The target was a DUF4352 domain-containing protein from Streptomyces, possibly represented here by a single domain.

Target sequence: MRAATALLPAVSATLLAGCGDSDSRTDGKASNTPRPSPSTESTPASPTQPTALAIGEPYRWTHPATPENVATSGISTVIGYEQPVSVRNWPADATDAENPEWIAVEVKVCNDNGDDITVFQTPWSLGFRDDTRVETRGLIGSGLPKPEYPVDGGTLRPGDCLRGKIPFVVEKGQRPDRIIYQGGEIGPVEWAVPAS

The site combined strands and loops, offering aromatic and aliphatic surfaces alongside several acidic side chains. The binder was a 115-residue nanobody.

Starting sequence: QVQLQESGGGLVQPGGSLRLSCAASGSISGIGLMGWYRQPPGKQREWVATILSNGYINYADSVKGRFAISRDNAKNTVYLQMNDLKPEDTAVYYCNALRFFYRSWGQGTQVTVSS

The two are predicted to dock like this:
């Protein structure tokens, strides 16, 4: 794909060593490396048209290498949304809501290639039409929607996936319009919450 | 890229108190949670307490009411106040931090509860 530099020097030097040609034949090459990493060739996840994904649509991400980790890639997907859900053993003082209503967002995260990764809840949040956000509170305990998504971190090796439900709480009658995934250099990406 | 340094361990009698500290440095922007784990002699590492970046806190049942986790954001330091210590609390205590995909661990500090 690399366009060759169109300049070929007619370089014919006299006995004086001249830089007759400014074009370099050694530098105008297409990338001939036939093995670029898929993460380097993947279409960038562009925010230029941030249409929210439908629930079930996968989001493919890449994280570049650091001094301590190789480049890593994976897939994150919102696979389910439930509002309301029943919870047990969670009194009102576990939330800021006066009339709490519980939501379960089921997600699946897969490690495709690279290093082990740790997954946890804080990259996930809910967005509303009035530009407010609701973050996860990292709740642990019985009575939460199952299967539980790790609060404390779940290690995923390349080739492994982990699926679970993240609880959120809102004021009764409030419904988010999107689920937001963002962390480090990844995202933001959004999934649309169906109107009903 | 997050470095964690624990301090404050030591030998204490049953019923006593210790305060552990964990200072975070390096690439600390984007840490979503920090916490404490412990490894008792001959046992697997177990979770003790977590503090999320928004200040929400959770404890293991075995330490509720006796231990308190807190954070000083200006110093990027998380503390574990341990009261009413019991011989069962003897362990190496590890601080950890989760920054998006990556968990970092400190080297650990020994707590020994013995008469």
């Amino acid at each position: 794909m690399r366009a060759a530099t169109a300049l070929l020097p007619a370089v014919s030097a006299t006995l004086l060593a001249g830089c007759g040609d400014s074009d370099s034949r050694t530098d105008g090459k297409a990338s001939n490396t036939p093995r670029p990493s898929p993460s380097t060739e993947s279409t960038p996840a562009s925010p230029t048209q941030p249409t929210a994904l439908a629930i079930g649509e996968p989001y493919r991400w890449t994280h570049p290498a650091t001094p301590e980790n190789v480049a890593t890639s994976g897939i994150s997907t919102v696979i389910g949304y439930e509002q309301p859900v029943s919870v047990r053993n969670w009194p009102a003082d576990a939330t800021d809501a006066e009339n709490p209503e519980w939501i379960a967002v089921e997600v699946k995260v897969c490690n495709d290639n690279g290093d082990d990764i740790t997954v946890f809840q804080t990259p996930w949040s809910l967005g509303f039409r009035d530009d407010t956000r609701v973050e996860t509170r990292g709740l642990i305990g019985s009575g939460l929607p199952k299967p539980e998504y790790p609060v404390d971190g779940g290690t995923l090796r390349p080739g492994d996936c982990l699926r679970g439900k993240i609880p959120f709480v809102v004021e009764k009658g409030q419904r988010p319009d999107r689920i937001i995934y963002q962390g480090g250099e990844i995202g933001p990406v959004e999934w649309a919450v169906p109107a009903s | 890229q997050v470095q964690l340094q624990e301090s404050g361990g030591g030998l204490v009698q049953p019923g006593g108190s210790l305060r552990l500290s964990c200072a975070a440095s390096g690439s600390i922007s984007g840490i979503g949670l920090m916490g404490w784990y412990r490894q008792p002699p001959g046992k697997q590492r177990e979770w003790v307490a977590t503090i999320l970046s928004n200040g929400y806190i959770n404890y293991a049942d075995s330490v509720k009411g006796r231990f308190a986790i807190s954070r000083d954001n200006a110093k990027n330091t998380v503390y574990l106040q341990m009261n009413d210590l019991k011989p069962e609390d003897t362990a190496v205590y590890y601080c950890n931090a989760l920054r998006f995909f990556y968990r970092s661990w400190g080297q650990g500090t020994q707590v020994t509860v013995s008469s």

All structures and outcomes were computed rather than measured, with each effect judged by comparing predicted interfaces. Each variant was made from, and compared with, the best design so far, called the parent. Numbering is sequential along each chain, and residues belong to the nanobody unless assigned to the target.

## Variant 1: position 102

With valine in place of Tyr102, the predicted interface was about equal to the parent's. In CDR3, tyrosine had rested against target His63 and Asn69, which valine only grazed in a shifted pose. The ring therefore seemed dispensable, although the parent was kept.

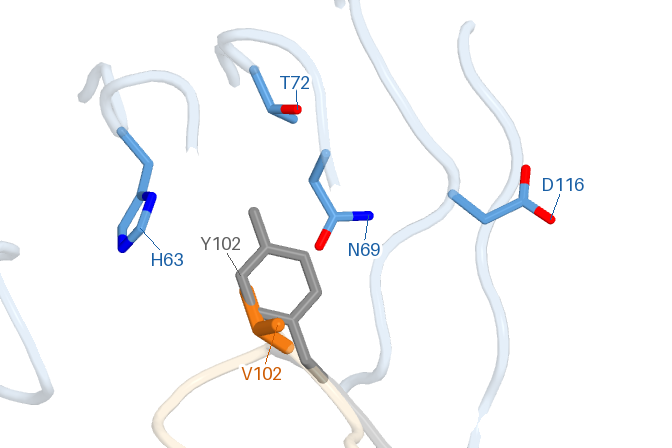
Valine (new, orange) in place of Tyr102 (old, gray), with target His63 and Asn69 (blue). Only one of the repeated predictions is pictured each time, with dashes for its possible hydrogen bonds; a bond that most other predictions lack is treated as absent in the text.

## Variant 2: position 54

Arginine in place of Asn54 boosted predicted affinity, and this variant became the parent. The CDR2 asparagine had scarcely reached target Glu135 and Thr136, whereas the longer, positively charged arginine lay against the glutamate and formed a salt bridge. The pose shifted, adding another salt bridge between Arg103 and target Asp152, so both charge pairs may have contributed.

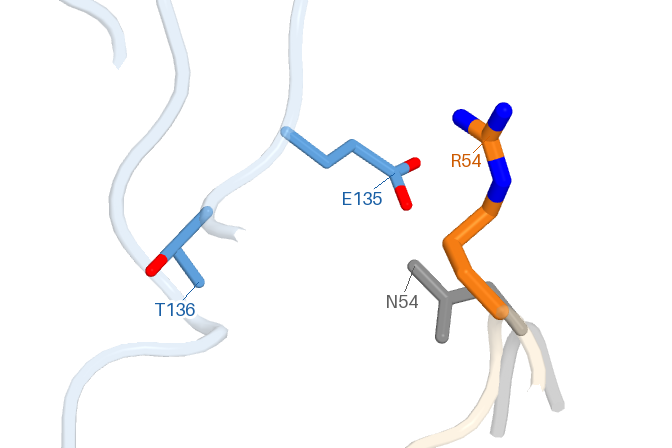
Arginine in place of Asn54, with target Glu135 and Thr136.

## Variant 3: position 101

The variant with tryptophan in place of Phe101 performed far worse than the parent in the predictions. This CDR3 phenylalanine had packed against target Trp61 and Ile117, with a backbone hydrogen bond to target Thr118. The larger indole may not have fitted, but no reliable pose emerged to confirm this.

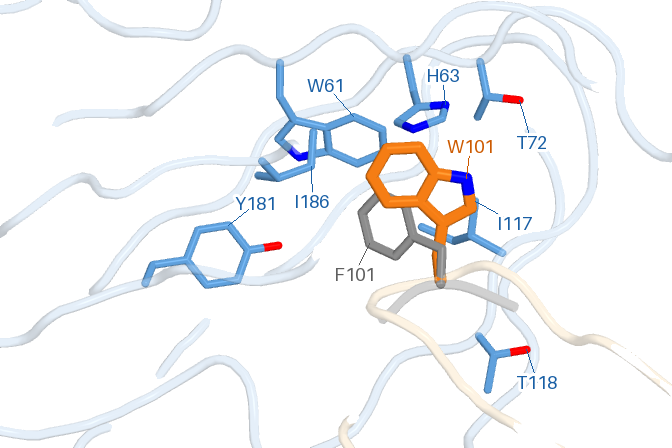
Tryptophan in place of Phe101, with target Trp61, Ile117 and Thr118.

## Variant 4: positions 98, 100 and 103

With isoleucine in place of Leu98, tryptophan in place of Phe100 and asparagine in place of Arg103, the modelled interface became much weaker. The original CDR3 residues had covered a patch including target Phe120 and Ile186 and paired with target Asp152. The variant could not be placed confidently, and the three effects could not be separated.

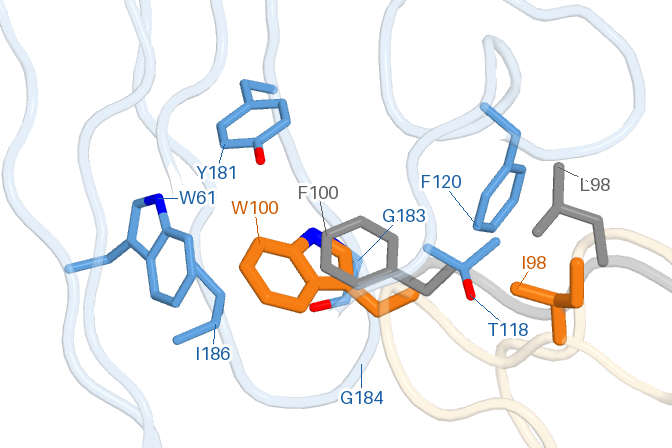
Tryptophan in place of Phe100 and isoleucine in place of Leu98, with target Phe120 and Ile186.

## Variant 5: position 50

Asparagine in place of Thr50 gave a much stronger predicted binder, which became the parent. Both CDR2 residues hydrogen-bonded to target Asp152, so that bond alone did not explain the gain. The benefit may have come from the shifted pose, in which Leu33 left target Phe120 for target Val151 and Asp152, and Asn58 bonded to the backbone of target Ile140.

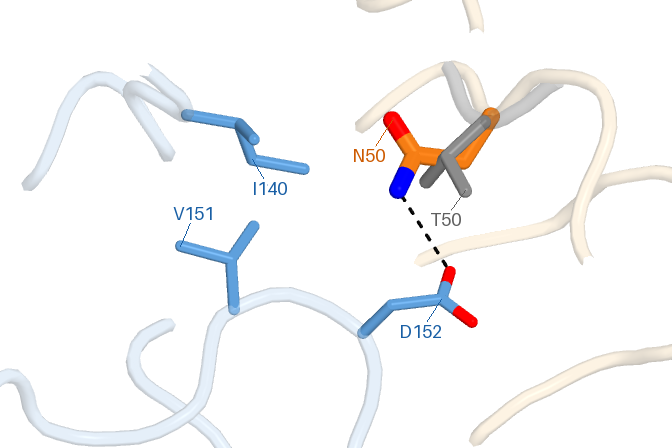
Asparagine in place of Thr50, with target Ile140, Val151 and Asp152.

## Variant 6: position 103

With asparagine in place of Arg103, the predicted interface was worse than the parent's. Arginine had held target Asp152 through a salt bridge and a hydrogen bond to its backbone. The shorter, neutral asparagine made neither and settled against target Thr118 as the pose moved, suggesting that reach and charge mattered.

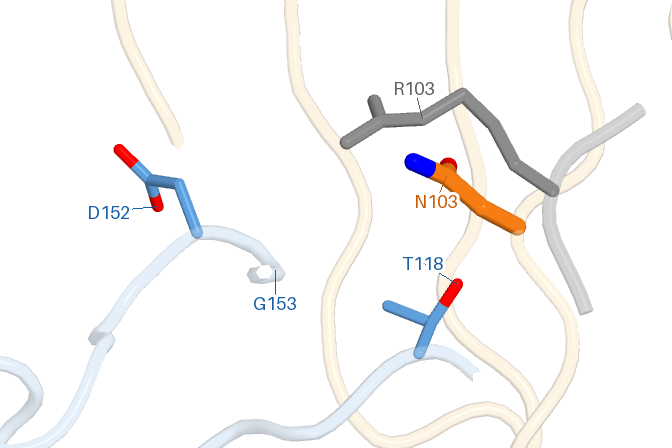
Asparagine in place of Arg103, with target Thr118 and Asp152.

## Variant 7: position 101

Tyrosine in place of Phe101 left predicted affinity about unchanged, and the parent was retained. Tyrosine kept the contacts with target Trp61, Ile117 and Thr118, lost target Ile186 and hydrogen-bonded to target Tyr181. The new bond may merely have offset the lost packing.

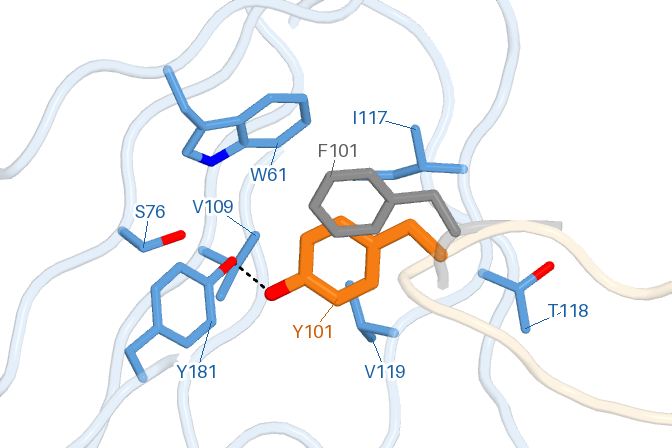
Tyrosine in place of Phe101, with target Trp61, Ile117 and Tyr181.

## Variant 8: positions 54, 56 and 101

The variant with valine in place of Arg54, aspartate in place of Tyr56 and asparagine in place of Phe101 was predicted to perform far worse. It removed the charge facing target Glu135 and the rings lying against target Arg137 and Trp61. Any of these losses could have mattered, and no dependable pose was found.

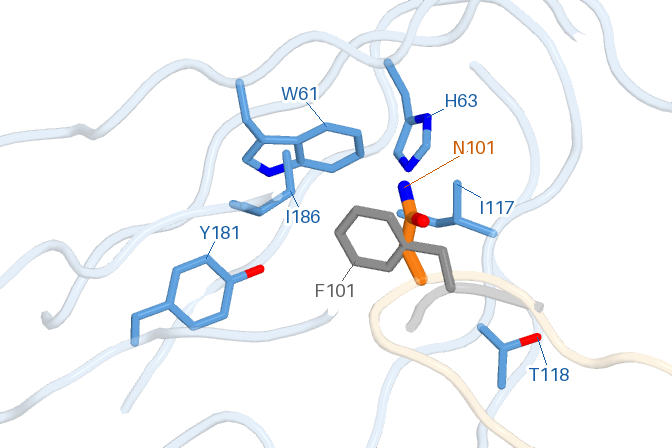
Asparagine in place of Phe101, with target Trp61 and Ile117.

## Variant 9: positions 33, 52 and 56

With glutamate in place of Leu33, proline in place of Leu52 and tryptophan in place of Tyr56, the computed interface became much weaker. The parent residues had touched target Val151 and Asp152, Thr122 and Gly138, and Arg137, respectively. Glutamate might have repelled the aspartate, or proline distorted CDR2, but the pose was too uncertain to tell.

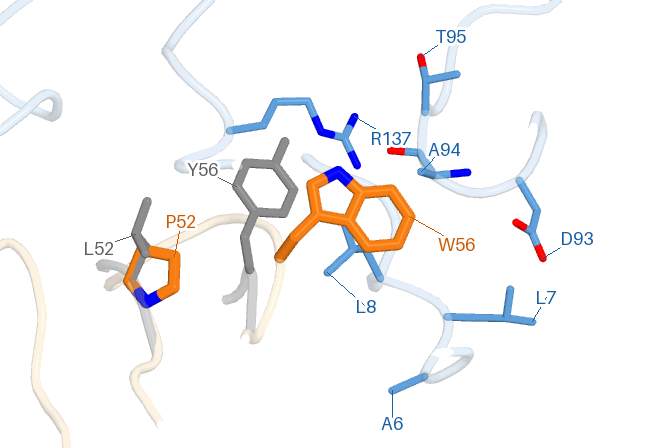
Tryptophan in place of Tyr56 and proline in place of Leu52, overlaid on the parent's pose, with target residues including Arg137.

## Variant 10: position 98

Lysine in place of Leu98 produced a much weaker predicted binder. Lysine still lay against target Thr118 and Phe120, but in the altered pose both it and framework Tyr37 lost contact with target Asp152. Despite the nearby acid, this position appeared to need nonpolar packing.

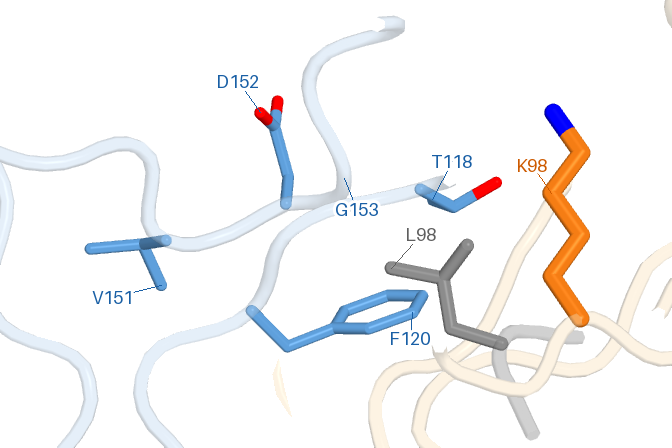
Lysine in place of Leu98, with target Thr118, Phe120 and Asp152.

## Variant 11: positions 59, 100 and 101

With histidine in place of Tyr59, leucine in place of Phe100 and methionine in place of Phe101, the predicted interface was better, and all three were carried forward. Position 59 made no consistent contact before or after, while Leu100 kept target Gly184 but lost target Gly183. Flexible Met101 preserved phenylalanine's contacts and added target His63, a plausible contribution that this variant did not isolate.

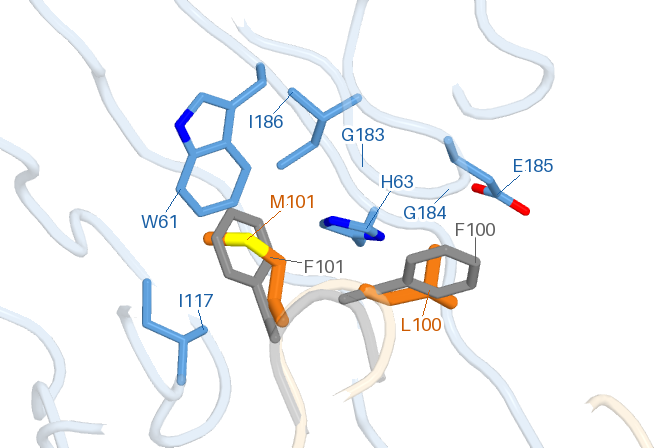
Methionine in place of Phe101 and leucine in place of Phe100, with target Trp61, His63 and Gly184.

## Variant 12: positions 50, 98 and 100

Isoleucine in place of Asn50, tyrosine in place of Leu98 and arginine in place of Leu100 severely compromised predicted affinity. Together they removed a hydrogen-bond partner of target Asp152, added bulk near target Phe120 and introduced charge near target Gly184. Without a credible pose, the cause remained unresolved.

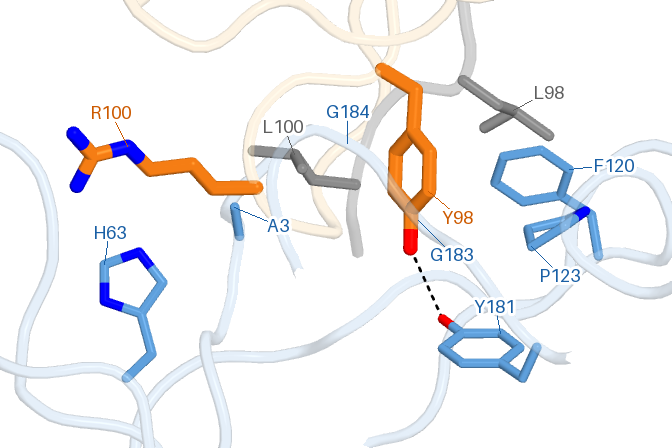
Arginine in place of Leu100 and tyrosine in place of Leu98, with target Phe120 and Gly184.

## Variant 13: position 101

The variant with phenylalanine in place of Met101 was predicted to perform on par with the parent, which was kept. Both residues contacted target Trp61, His63, Ile117 and Thr118, and the contact with target Ile186 passed to Leu100. Methionine alone therefore probably did not account for the gain in variant 11.

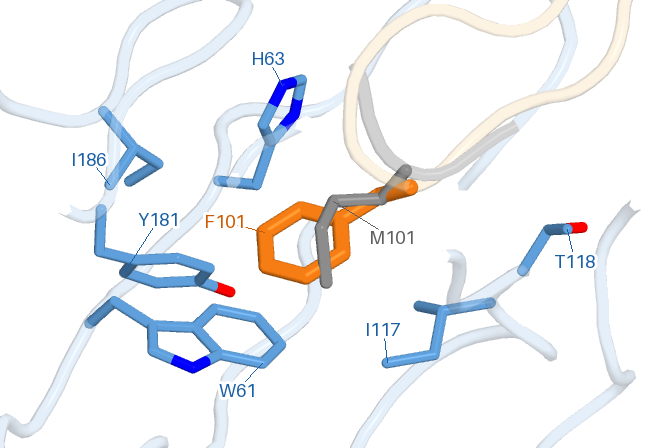
Phenylalanine in place of Met101, with target Trp61, His63 and Ile117.

## Variant 14: position 33

With phenylalanine in place of Leu33, the modelled interface became much weaker. This CDR1 leucine had fitted against target Val151 and Asp152, whereas the ring touched only the aspartate. The pose shifted, and that aspartate lost its hydrogen bond to Asn50, packing with Leu98 and salt bridge to Arg103, suggesting that the ring crowded the network.

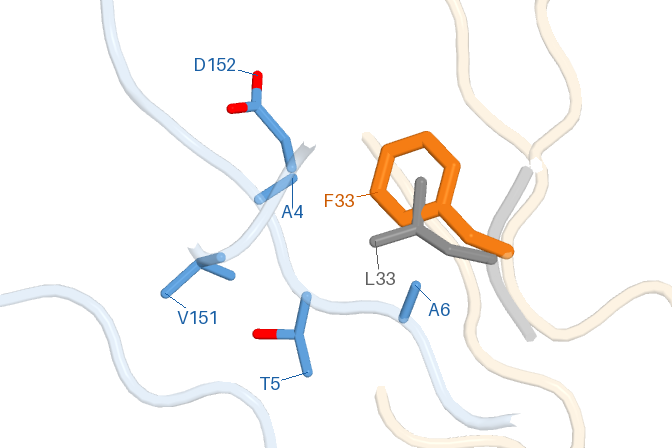
Phenylalanine in place of Leu33, with target Val151 and Asp152.

## Variant 15: position 103

Asparagine in place of Arg103, now in the newer parent, gave a much weaker predicted binder. Both of arginine's bonds to target Asp152 disappeared, and asparagine only brushed target Thr118. New contacts elsewhere in the shifted pose apparently did not compensate.

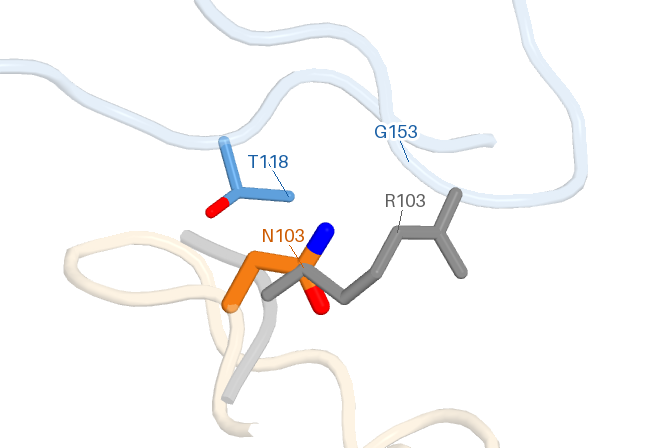
Asparagine in place of Arg103, with the parent overlaid on the new pose beside target Thr118 and Gly153.

## Variant 16: positions 54, 98 and 103

With asparagine in place of Arg54, isoleucine in place of Leu98 and tyrosine in place of Arg103, the predicted interface was far worse than the parent's. Isoleucine kept leucine's partners, while Asn54 hydrogen-bonded to target Glu135 and Thr136, and Tyr103 to target Gly153. Losing both salt bridges was the likeliest cause, although an effect of isoleucine could not be excluded.

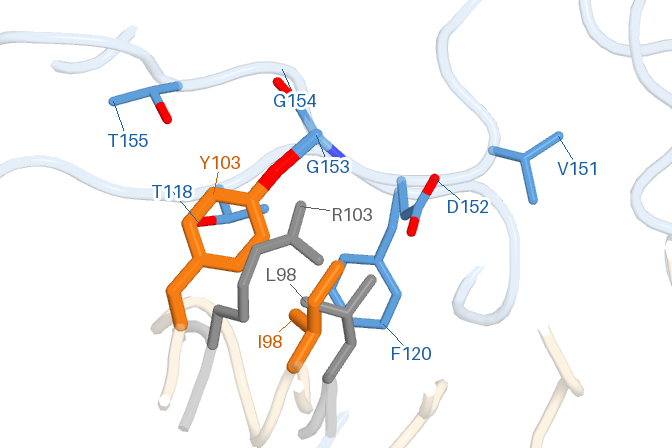
Isoleucine in place of Leu98 and tyrosine in place of Arg103, with target Phe120, Asp152 and Gly153.

## Variant 17: position 98

Serine in place of Leu98 greatly reduced predicted affinity. Leucine had spanned target Thr118, Phe120 and Asp152, but the small, polar serine hardly reached the phenylalanine. Asn50 also lost its bond to the aspartate, suggesting that leucine's bulk supported neighbouring polar contacts.

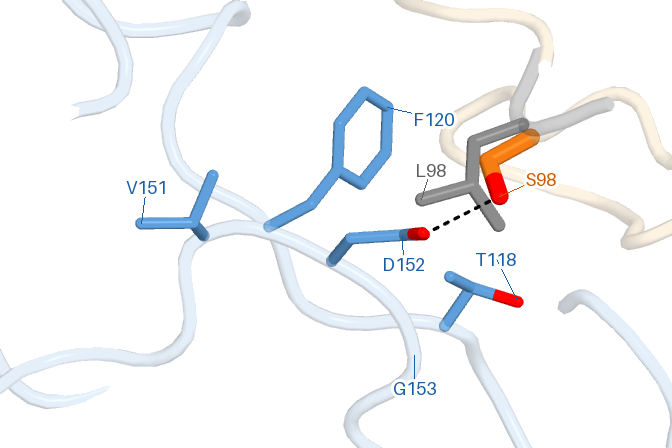
Serine in place of Leu98, with target Thr118, Phe120 and Asp152.

## The resulting design

Variant 11 was the best design overall, with a confidently modelled interface predicted to be far better than the starting one. It carried Asn50, Arg54, His59, Leu100 and Met101.

Final sequence: QVQLQESGGGLVQPGGSLRLSCAASGSISGIGLMGWYRQPPGKQREWVANILSRGYINHADSVKGRFAISRDNAKNTVYLQMNDLKPEDTAVYYCNALRLMYRSWGQGTQVTVSS

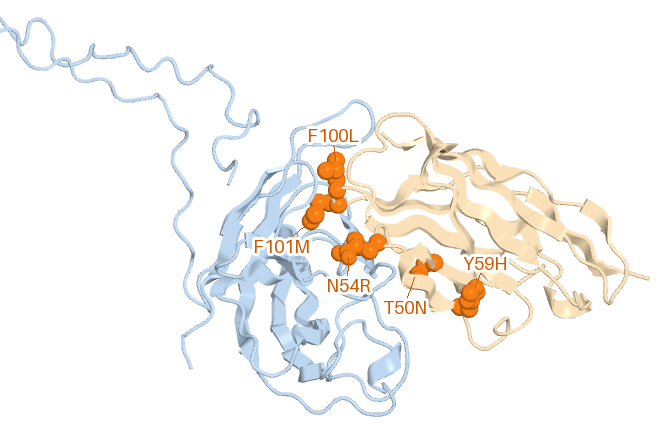
The final complex, with the target pale blue, the nanobody pale orange and the substituted side chains as orange spheres.

The predictions favored a binder that surrounded target Asp152 with hydrogen bonds from Tyr37 and Asn50, a long cationic side chain at 103, and leucines at 33 and 98. They also favored arginine at 54, opposite target Glu135. Position 101 accepted methionine, phenylalanine or tyrosine against target Trp61 and Ile117, with its backbone bonded to target Thr118, while positions 100 and 102 did not require aromatic rings. The predictions argued against phenylalanine at 33, tryptophan at 101, lysine or serine at 98, and a short neutral residue in place of Arg103.